Researcher: The target is a toxin from Bdellovibrio, possibly just one domain of it: MKRINADKNRKIQRERGHSIEEVVTEGVLLDVRANPKYPKQFVEIYFFKDYVWAVVTAEDPERYITMYKSRKLKKEYGL
The starting antibody Fv, numbered sequentially along each chain, is: VH: QVQLQQPGTDLVKPGASVKLSCKASGYTFTSYMMHWVKQRPGQGLEWIGNIHLVLGVTNQNEKFKNKATLTVDKSSSTAYMHLSSLTSEDSAVYYCAILDYLSFYWGQGTTLTVSS VL: DIVMTQSQKFMSTSVGDRVSVTCKASQNKEFTVAWYQQKPGQSPKALIYSNDRRNSGVPDRFTGSGSGTDFTLTISDVQSEDLTEYFCEQQYGAVRTFGGGTKLEIK

Structure prediction before any mutation:
């Protein structure tokens, strides 16, 4: 599993009701995209608990940055 | 490493239908979209659409919405593409491909020939 | 509806040359480009993702560049095995679009 900043992860859990760990281990991966604004970052797109989640990752070092729910992505993947 | 198995060739008559298959095996991914791509002889590549091997949800190029129907058999990890009302324009190599990170890993393709 | 155009269908080059294959998008959107190599009778093989990042095992003579609507695959020190066909591809949302291809031929 990629590294996660502990304070950020707790903030996400508190505000969004789920952790990055939950989403990436229990969710269904739909796609992976490059992030055009940040070339060393990528977006892993998951379906989890009836939402589509964008999990932002980076290389060097390999880590999770943040995640968010996206109604736009849900619509784009026909969910 | 994932492997994608497609039949090598298929020969059909105009006006018929055909169902092309792509079986994913090896290190799977149950979480991956399977994509279908058409290549006519001497031409470029055309994305037809995709289907999620577990969820069965699809996205499709509008150009192919009345030509191709995508389905999946989850128990065998096999994706299918049904092509209807075949004409000579449908003669092509049809690839299945699965996303490996940010680029496709491709099957070997099925060469479909539509000939009277 | 993004159309990817590779304006040169054929390009002549020689072993040892530097050659650039171009791909132009019909719209400037937030998307990225991948490049594929296809040898005769084979399926495409991934070379570049995310505009300029080489896939594992791809020689460093292959370089991707570009942004906005203009993207380029550059091959330095062309080898005989590079005289084949190249396609660009973009992803915008769940949809993918390929360029029409460019075939490198011996001069």
């Amino acid at each position: 599993m990629k590294r996660i900043n502990a304070d950020k992860n707790r903030k996400i859990q508190r505000e969004r009701g789920h952790s990055i760990e939950e989403v990436v281990t229990e969710g269904v991966l739909l796609d992976v995209r490059a992030n055009p604004k940040y070339p060393k970052q990528f977006v892993e797109i998951y379906f989890f608990k009836d939402y589509v989640w964008a999990v932002v990752t980076a290389e060097d070092p390999e880590r999770y940055i943040t995640m968010y729910k996206s109604r736009k992505l849900k619509k784009e993947y026909g969910l | 490493q994932v492997q994608l198995q497609q039949p090598g060739t298929d020969l059909v008559k105009p006006g018929a239908s055909v169902k092309l298959s792509c079986k994913a095996s090896g290190y799977t991914f149950t979480s991956y979209m399977m994509h279908w791509v058409k290549q006519r002889p001497g031409q470029g590549l055309e994305w037809i659409g995709n289907i999620h091997l577990v969820l069965g949800v699809t996205n499709q190029n509008e150009k192919f919405k009345n030509k191709a129907t995508l389905t999946v058999d989850k128990s065998s990890s096999t994706a299918y593409m049904h092509l209807s009302s075949l004409t000579s324009e449908d003669s092509a190599v049809y690839y299945c491909a699965i996303l490996d990170y940010l680029s496709f890993y491709w099957g070997q393709g099925t060469t479909l020939t539509v000939s009277s | 509806d993004i159309v990817m155009t590779q304006s040169q269908k054929f390009m002549s080059t020689s072993v040892g040359d530097r050659v650039s294959v171009t791909c132009k998008a019909s719209q400037n959107k937030e998307f990225t480009v991948a490049w594929y190599q296809q040898k005769p009778g084979q399926s495409p093989k991934a070379l570049i993702y995310s505009n300029d990042r080489r896939n594992s095992g791809v020689p460093d003579r292959f370089t991707g560049s570009g942004s906005g609507t203009d993207f380029t695959l550059t091959i330095s020190d062309v080898q005989s095995e590079d005289l084949t066909e190249y396609f660009c591809e973009q992803q915008y949302g769940a949809v993918r679009t390929f360029g029409g291809g460019t075939k490198l031929e011996i001069k």

Modeller: Every structure and binding change here is a computed prediction, not a measurement.

Researcher: The first trial pairs heavy-chain Met33→Asn with Leu102→Pro. Met33 grazes target Leu30, while Leu102, in CDR-H3, packs against target Val32, Arg33, Ala34 and Phe42. How should this variant rank against the starting baseline?

Modeller: Below it, in predicted binding. No reliable pose emerges. Proline shortens the side chain and constrains the loop, so it may spoil that largely hydrophobic contact, though the two mutations aren't separated here.

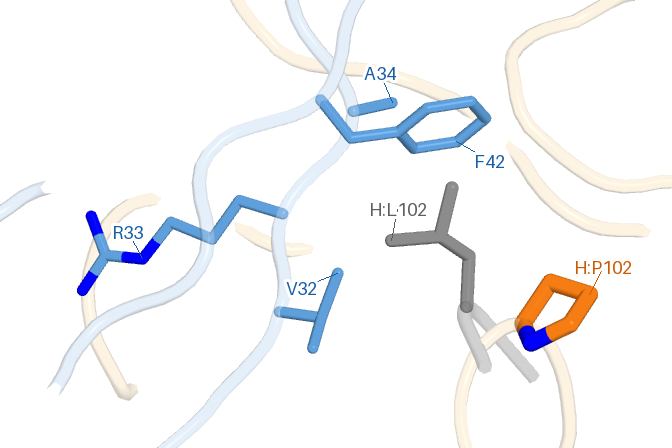
Heavy-chain Leu102→Pro beside target Val32, Arg33, Ala34 and Phe42, with the old side chain gray, the new one orange and target residues blue. Throughout, dashed lines are the polar contacts of just the one model drawn; the text goes by what most predictions agree on, which may be fewer bonds.

Researcher: Light-chain Thr32 rests on target Ala34 and Pro36, and light-chain Arg53 forms a salt bridge with target Glu59. Are Thr32→Ser and Arg53→Ser likely to be harmful?

Modeller: No, they are predicted to be about neutral, and the baseline stays. Ser32 only brushes Ala34, while Ser53 hydrogen-bonds to target Lys40. Either the salt bridge contributes little or the new bond compensates.

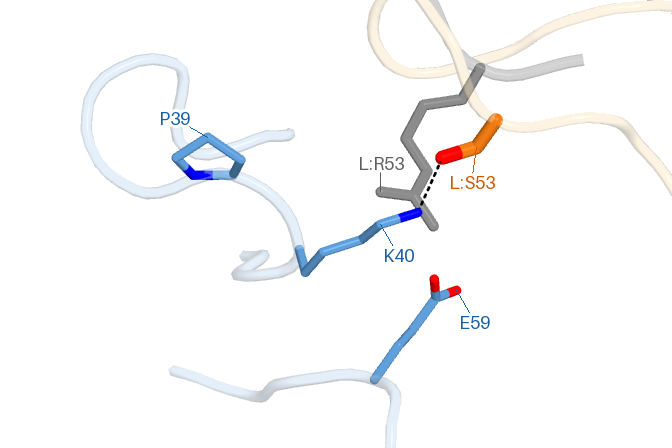
Light-chain Arg53→Ser with target Pro39, Lys40 and Glu59.

Researcher: Next come heavy-chain Ser31→Asn, Tyr101→Val and Leu102→Phe, plus light-chain Arg96→Thr. Ser31 touches target Leu29, Tyr101 and Leu102 share target Phe42, and Arg96 pairs with target Asp31. Is binding diminished?

Modeller: Yes, greatly, in the prediction, and the complex has no dependable pose. Reshaping the CDR-H3 contacts while removing a charge pair could explain it, but no single mutation can be blamed.

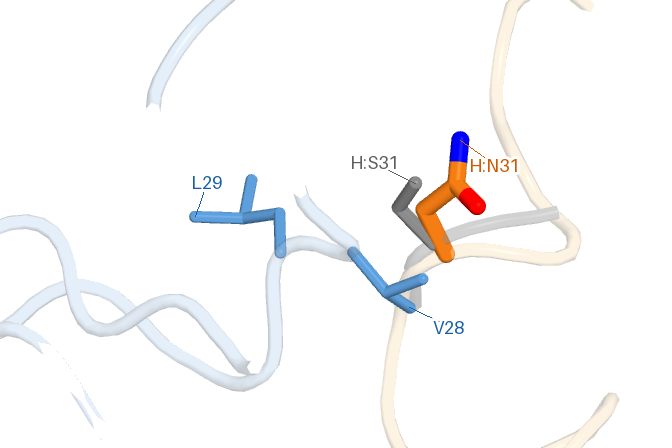
Heavy-chain Ser31→Asn near target Val28 and Leu29, with the variant overlaid on the earlier design's pose.

Researcher: Light-chain Glu30 skims target Pro36, and light-chain Gln91 hydrogen-bonds to target Asp31 and lies against Arg33. What do Glu30→Val and Gln91→Glu do to affinity?

Modeller: They sharply reduce predicted affinity, leaving the placement uncertain. Glutamine can donate a hydrogen bond to aspartate, whereas glutamate normally cannot and brings a like charge. Repulsion is plausible, although Val30 may contribute.

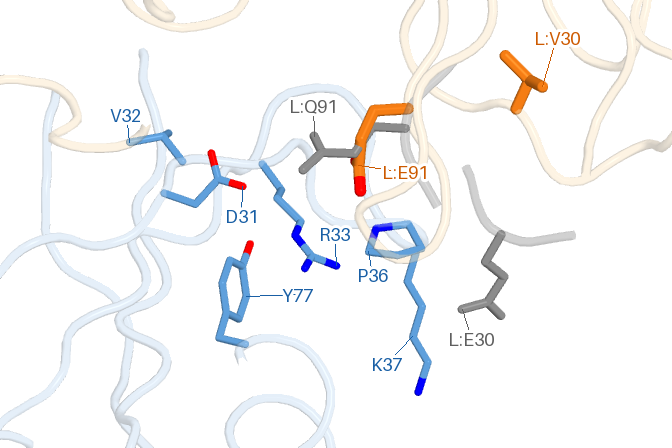
Light-chain Gln91→Glu and Glu30→Val with target Asp31, Arg33 and Pro36.

Researcher: Light-chain Tyr49, a framework residue, packs against target Phe42. Does Tyr49→Phe, together with light-chain Arg96→Asn at the salt bridge to target Asp31, impair binding?

Modeller: Yes, predicted binding is impaired, with no trustworthy pose. Phenylalanine keeps the aromatic ring, so I suspect the lost positive charge more. Both variants that replace Arg96 fare poorly, though neither isolates it.

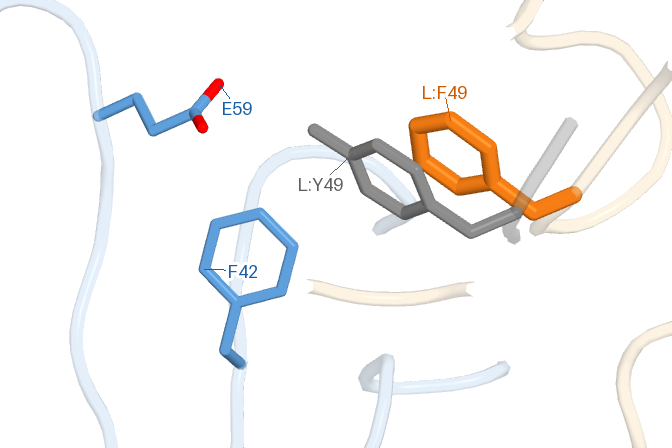
Light-chain Tyr49→Phe with target Phe42 and Glu59.

Researcher: In light-chain CDR3, Tyr92 has no lasting target contact and Ala94 touches target Tyr77. How would Tyr92→His and Ala94→Thr change engagement?

Modeller: They strengthen modelled engagement, and both enter the baseline. His92 still makes no steady contact. Thr94 packs against target Glu76 as well as Tyr77 and gains a backbone hydrogen bond with Glu76. Its larger side chain may fit this helix better, though His92 could help indirectly.

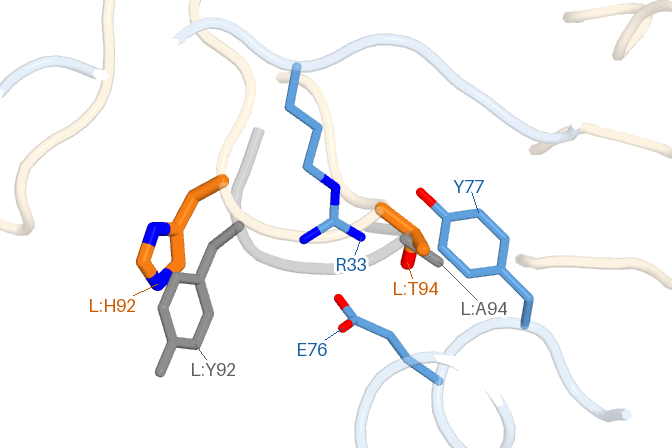
Light-chain Ala94→Thr and Tyr92→His with target Arg33, Glu76 and Tyr77.

Researcher: Heavy-chain Leu102 still covers target Val32 through Ala34 and Phe42, and light-chain Gly93 lightly meets target Asp31, Arg33 and Glu76. Where do Leu102→Asp and Gly93→Val rank against the new baseline?

Modeller: Far below it in predicted binding, without a credible pose. Burying a carboxylate against hydrophobic groups is costly, and valine may crowd a place where glycine fits. Either could be responsible.

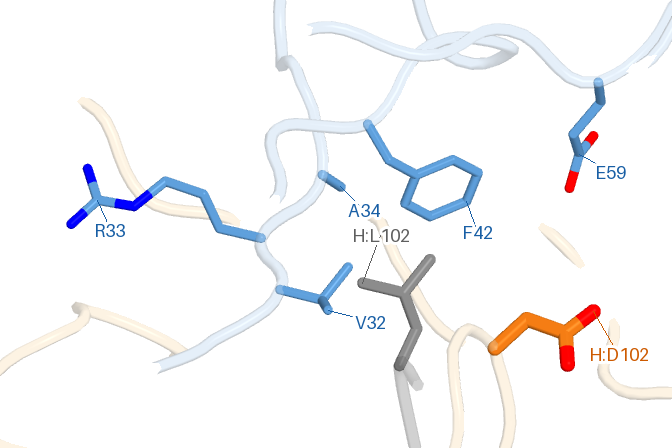
Heavy-chain Leu102→Asp among target Val32, Arg33, Ala34 and Phe42.

Researcher: Now take heavy-chain Thr30→Val, His52→Phe, Leu55→Ile and Tyr101→Phe. Thr30 has no stable contact. His52 bonds to the target's Leu29 backbone and touches Leu30, and Leu55 meets target Val28, Phe47 and Leu79. Tyr101 lies on target Val32, Phe42 and Glu44 and hydrogen-bonds to Thr57. Is this set likely to hurt?

Modeller: Yes, it is predicted to harm binding. Val30 stays out of contact. Phe52 packs on target Leu30 and Tyr77, Ile55 keeps only Leu79, and Phe101 keeps Val32 and Phe42. Neither phenylalanine side chain can make its predecessor's hydrogen bond, which suggests that nonpolar bulk alone is insufficient.

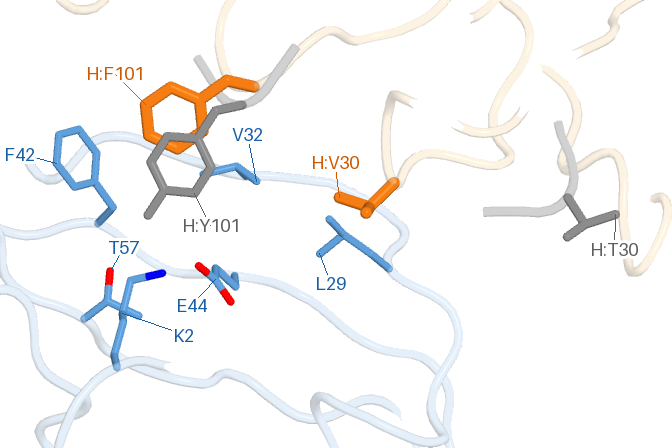
Heavy-chain Tyr101→Phe and Thr30→Val with target Leu29, Val32, Phe42, Glu44 and Thr57.

Researcher: Heavy-chain Met33 grazes target Leu30, and heavy-chain Leu99 grazes target Asp31 and Val32. Is binding diminished with Met33→Asn and Leu99→Gln?

Modeller: No, predicted binding is enhanced, and both mutations are carried forward. Asn33 barely reaches Leu30, and Gln99 barely reaches Asp31. However, heavy-chain Tyr32 now packs on both target residues and hydrogen-bonds to Asp31, while heavy-chain Tyr101 and Leu102 lose some packing. Amides may suit the acidic surroundings better than hydrophobic side chains. This also points to Pro102 as the likelier problem in the first trial.

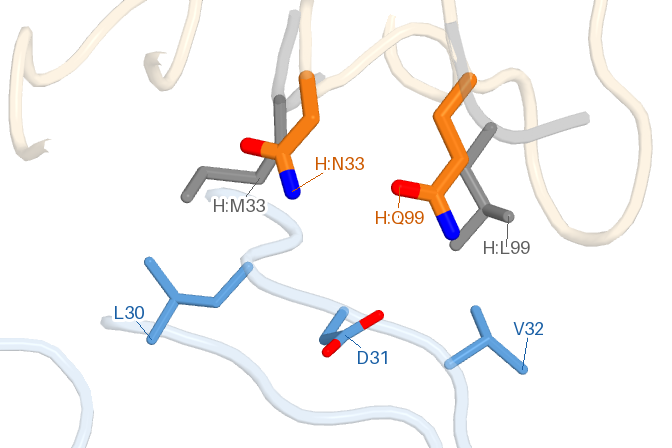
Heavy-chain Met33→Asn and Leu99→Gln with target Leu30, Asp31 and Val32.

Researcher: Heavy-chain Leu55 sits against target Val28, Phe47 and Leu79. Light-chain Arg53 now bonds to the target's Pro39 backbone as well as Glu59. What do Leu55→Trp and Arg53→Tyr do to affinity?

Modeller: Predicted affinity falls steeply. Trp55 retains only Val28, Tyr53 exchanges the polar bonds for packing on target Lys40 and Phe42, and heavy-chain Tyr32 loses contacts. Since serine was tolerated at light-chain 53, ill-fitting bulk seems a better explanation than the missing salt bridge alone.

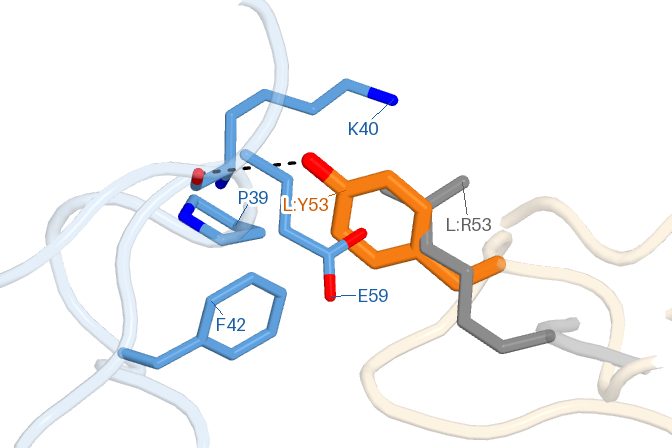
Light-chain Arg53→Tyr with target Pro39, Lys40, Phe42 and Glu59.

Researcher: Consider heavy-chain Tyr32→His and Leu55→Phe with light-chain Glu30→Trp and Arg53→Asn. Tyr32 runs along target Leu29 to Val32, Glu30 now pairs with target Lys37, and Leu55 and Arg53 sit as before. Is binding impaired?

Modeller: Yes, according to the prediction. His32 has no steady contact. Phe55 meets target Val28, Leu30 and Phe47, Trp30 rests on Pro36, and Asn53 bonds to Lys40. Light-chain Gln91 also loses its bond to target Asp31. The new contacts apparently don't repay the polar ones lost.

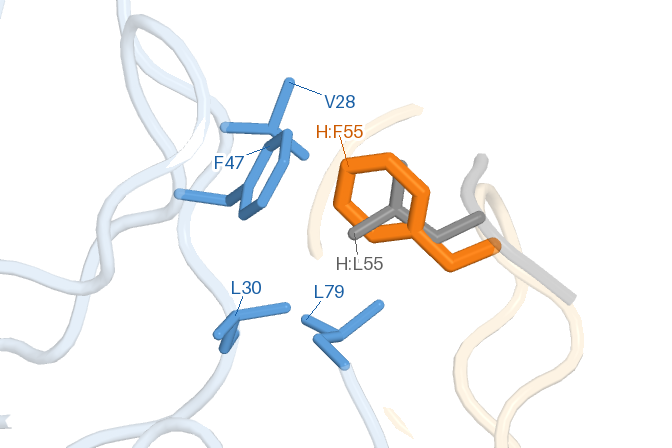
Heavy-chain Leu55→Phe with target Val28, Leu30, Phe47 and Leu79.

Researcher: Heavy-chain Phe29 has no regular target contact, while heavy-chain Tyr101 packs on target Val32 and Glu44 and hydrogen-bonds to the latter. How would Phe29→Asn and Tyr101→Ile alter engagement?

Modeller: They weaken it in the model. Asn29 stays clear of the target, and Ile101 keeps only Val32. Isoleucine lacks tyrosine's reach and hydroxyl, which probably matters. Replacing Phe29 could also unsettle CDR-H1, since that ring usually supports the loop.

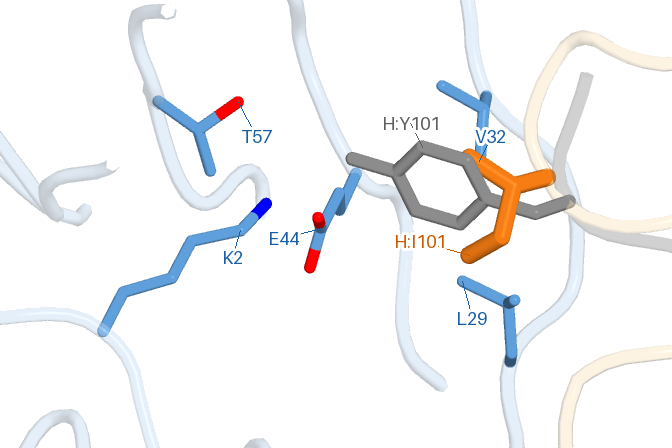
Heavy-chain Tyr101→Ile with target Val32, Glu44 and Thr57.

Researcher: How does heavy-chain Leu55→Gln with light-chain Arg53→Met rank? These again replace the residues facing target Val28, Phe47 and Leu79, and target Pro39 and Glu59, respectively.

Modeller: Its predicted binding is below the baseline. Gln55 leaves that hydrophobic cluster for target Leu30, Met53 only skims Lys40, Phe42 and Glu59, and heavy-chain Tyr32 loses contacts. Leucine's shape and nonpolar character both seem useful, as smaller changes and aromatic ones also appear in weaker variants, always alongside other mutations.

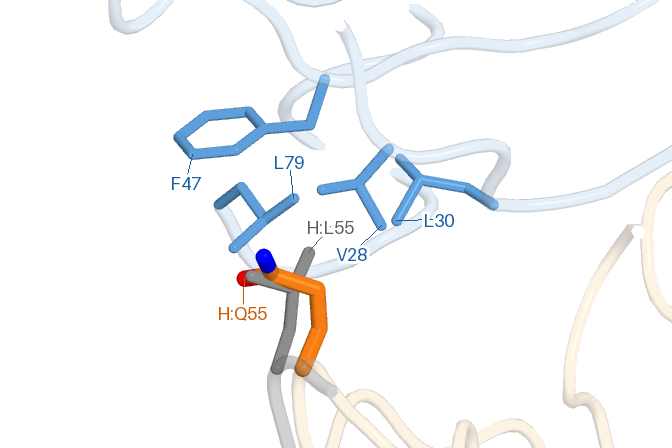
Heavy-chain Leu55→Gln with target Val28, Leu30, Phe47 and Leu79.

Researcher: The next trial combines heavy-chain Asn33→Lys and Leu102→Tyr with light-chain Phe31→Trp and Gly93→Tyr. Leu102 packs on target Val32 and Phe42. The others make glancing contacts: Asn33 with target Leu30, Phe31 with Pro36, and Gly93 with Asp31, Arg33 and Glu76. Is harm likely?

Modeller: Yes, a large loss of binding is predicted, and no pose is convincing. Every replacement is larger than the original, so crowding is a reasonable guess.

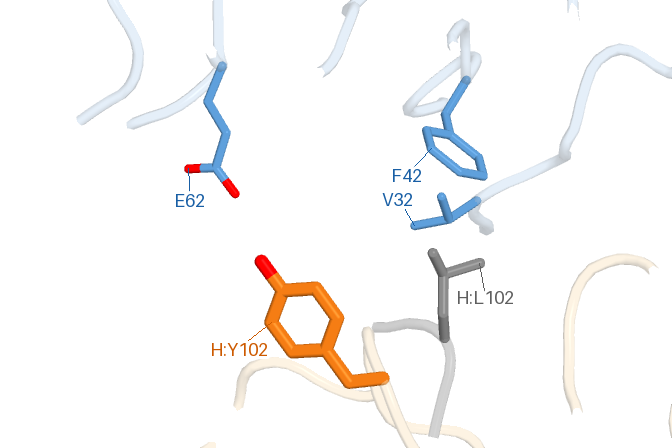
Heavy-chain Leu102→Tyr near target Val32, Phe42 and Glu62, with the variant overlaid on the earlier design's pose.

Researcher: Heavy-chain Tyr101 contacts target Val32 and Glu44, and light-chain Thr32 touches target Ala34. Do Tyr101→Leu and Thr32→Pro diminish binding?

Modeller: Yes, the computed drop is large. Pro32 still packs on Ala34, but Leu101 hardly touches Val32, and heavy-chain Tyr32 loses hydrogen bonds to the target. This again suggests that position 101 needs a ring with a hydroxyl, though proline may also distort CDR-L1.

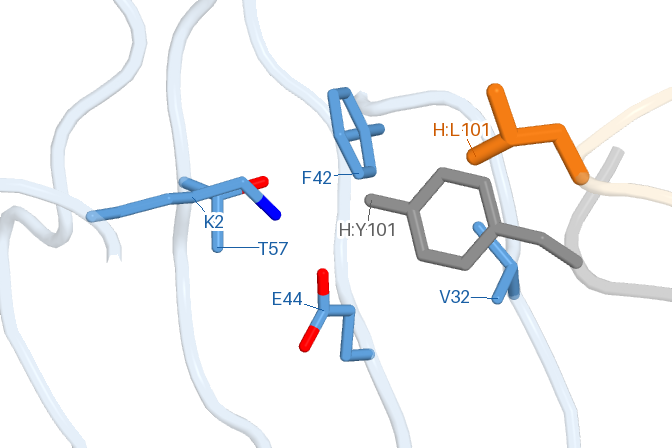
Heavy-chain Tyr101→Leu with target Val32, Phe42, Glu44 and Thr57.

Researcher: What happens to affinity with heavy-chain Ser103→Leu and light-chain Glu30→Asp, Phe31→Ile and Asp52→Ser? Glu30 has its salt bridge to target Lys37, Phe31 brushes target Pro36, and the other two lack steady contacts.

Modeller: Predicted affinity rises, and all four join the baseline. Asp30 loses the salt bridge and, like Ile31, just brushes Pro36, while Leu103 and Ser52 make no steady contact. The mutated residues' contacts don't explain the gain. Elsewhere, heavy-chain Tyr101 regains target Phe42 and Thr57, and Leu102 regains Arg33, although heavy-chain Tyr32 loses contacts. CDR-H3 may simply sit better.

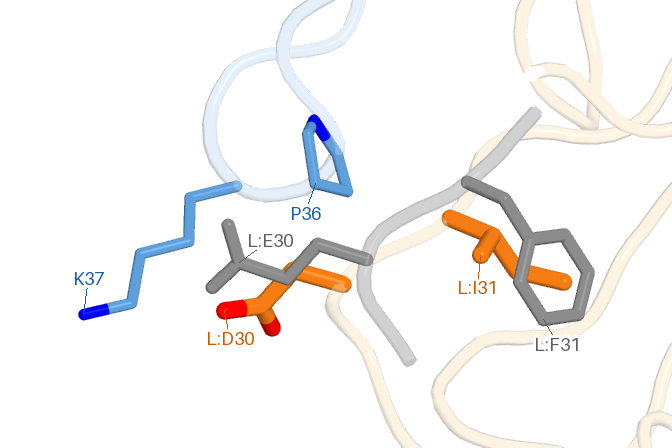
Light-chain Glu30→Asp and Phe31→Ile with target Pro36 and Lys37.

Researcher: Heavy-chain Asn59 lightly touches target Glu76 and Tyr77, and heavy-chain Leu102 again covers target Val32, Arg33, Ala34 and Phe42. Do Asn59→Asp and Leu102→Asn impair binding?

Modeller: Yes, severely in the prediction. Asn102 barely reaches Phe42, Asp59 has no lasting contact, and light-chain Thr94 loses its packing on target Glu76. Asparagine probably cannot replace leucine's hydrophobic surface, and Asp59 may repel Glu76.

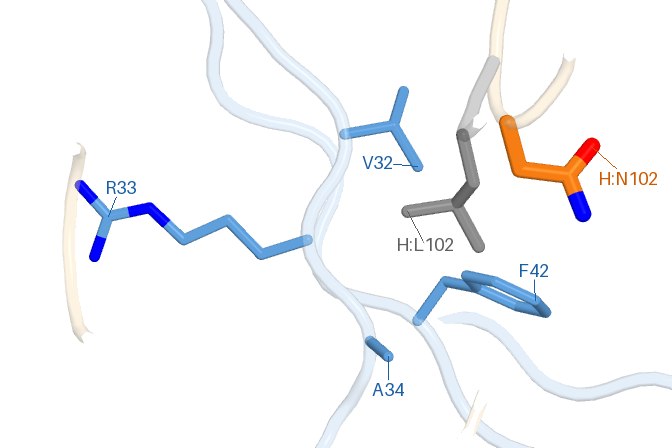
Heavy-chain Leu102→Asn with target Val32, Arg33, Ala34 and Phe42.

Researcher: Which design is best overall?

Modeller: The one carrying heavy-chain Met33→Asn, Leu99→Gln and Ser103→Leu, with light-chain Glu30→Asp, Phe31→Ile, Asp52→Ser, Tyr92→His and Ala94→Thr. Its predicted binding is far better than the start's, with moderate confidence in the interface. Its sequence is: VH: QVQLQQPGTDLVKPGASVKLSCKASGYTFTSYNMHWVKQRPGQGLEWIGNIHLVLGVTNQNEKFKNKATLTVDKSSSTAYMHLSSLTSEDSAVYYCAIQDYLLFYWGQGTTLTVSS VL: DIVMTQSQKFMSTSVGDRVSVTCKASQNKDITVAWYQQKPGQSPKALIYSNSRRNSGVPDRFTGSGSGTDFTLTISDVQSEDLTEYFCEQQHGTVRTFGGGTKLEIK

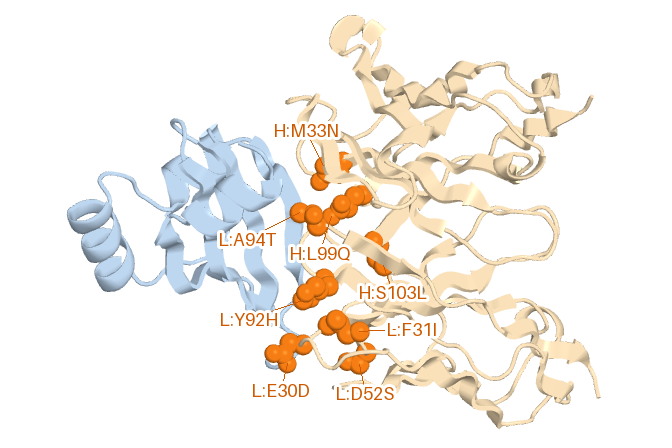
The whole final complex, with the target pale blue, the binder pale orange and side chains that differ from the start as orange spheres.

Researcher: What does this target want from a binder?

Modeller: The predictions favor close-fitting hydrophobic side chains supported by hydrogen bonds, although no trial isolates a single mutation. Heavy-chain Leu102 covers target Val32, Arg33, Ala34 and Phe42. Heavy-chain Tyr101 packs beside it and bonds to target Glu44 and Thr57. Heavy-chain Val54, Leu55 and Val57 cover the patch of target Val28, Phe47 and Leu79.

Along the target's strand, hydrogen-bonding side chains are favored. In the final model, heavy-chain His52 and Asn33 bond to the backbone of target Leu29 and Leu30, while heavy-chain Gln99 and light-chain Gln91 bond to target Asp31. Light-chain Thr94 suits target Glu76 and Tyr77. Light-chain Arg96 seems worth keeping, although its salt bridge is not among the final contacts, whereas those of light-chain Glu30 and Arg53 appear more dispensable.

The predictions disfavor negative charge near target Asp31, extra bulk at light-chain 93, tyrosine replacements at heavy-chain 101, and polar, aromatic or otherwise reshaped substitutes for the leucines at heavy-chain 55 and 102.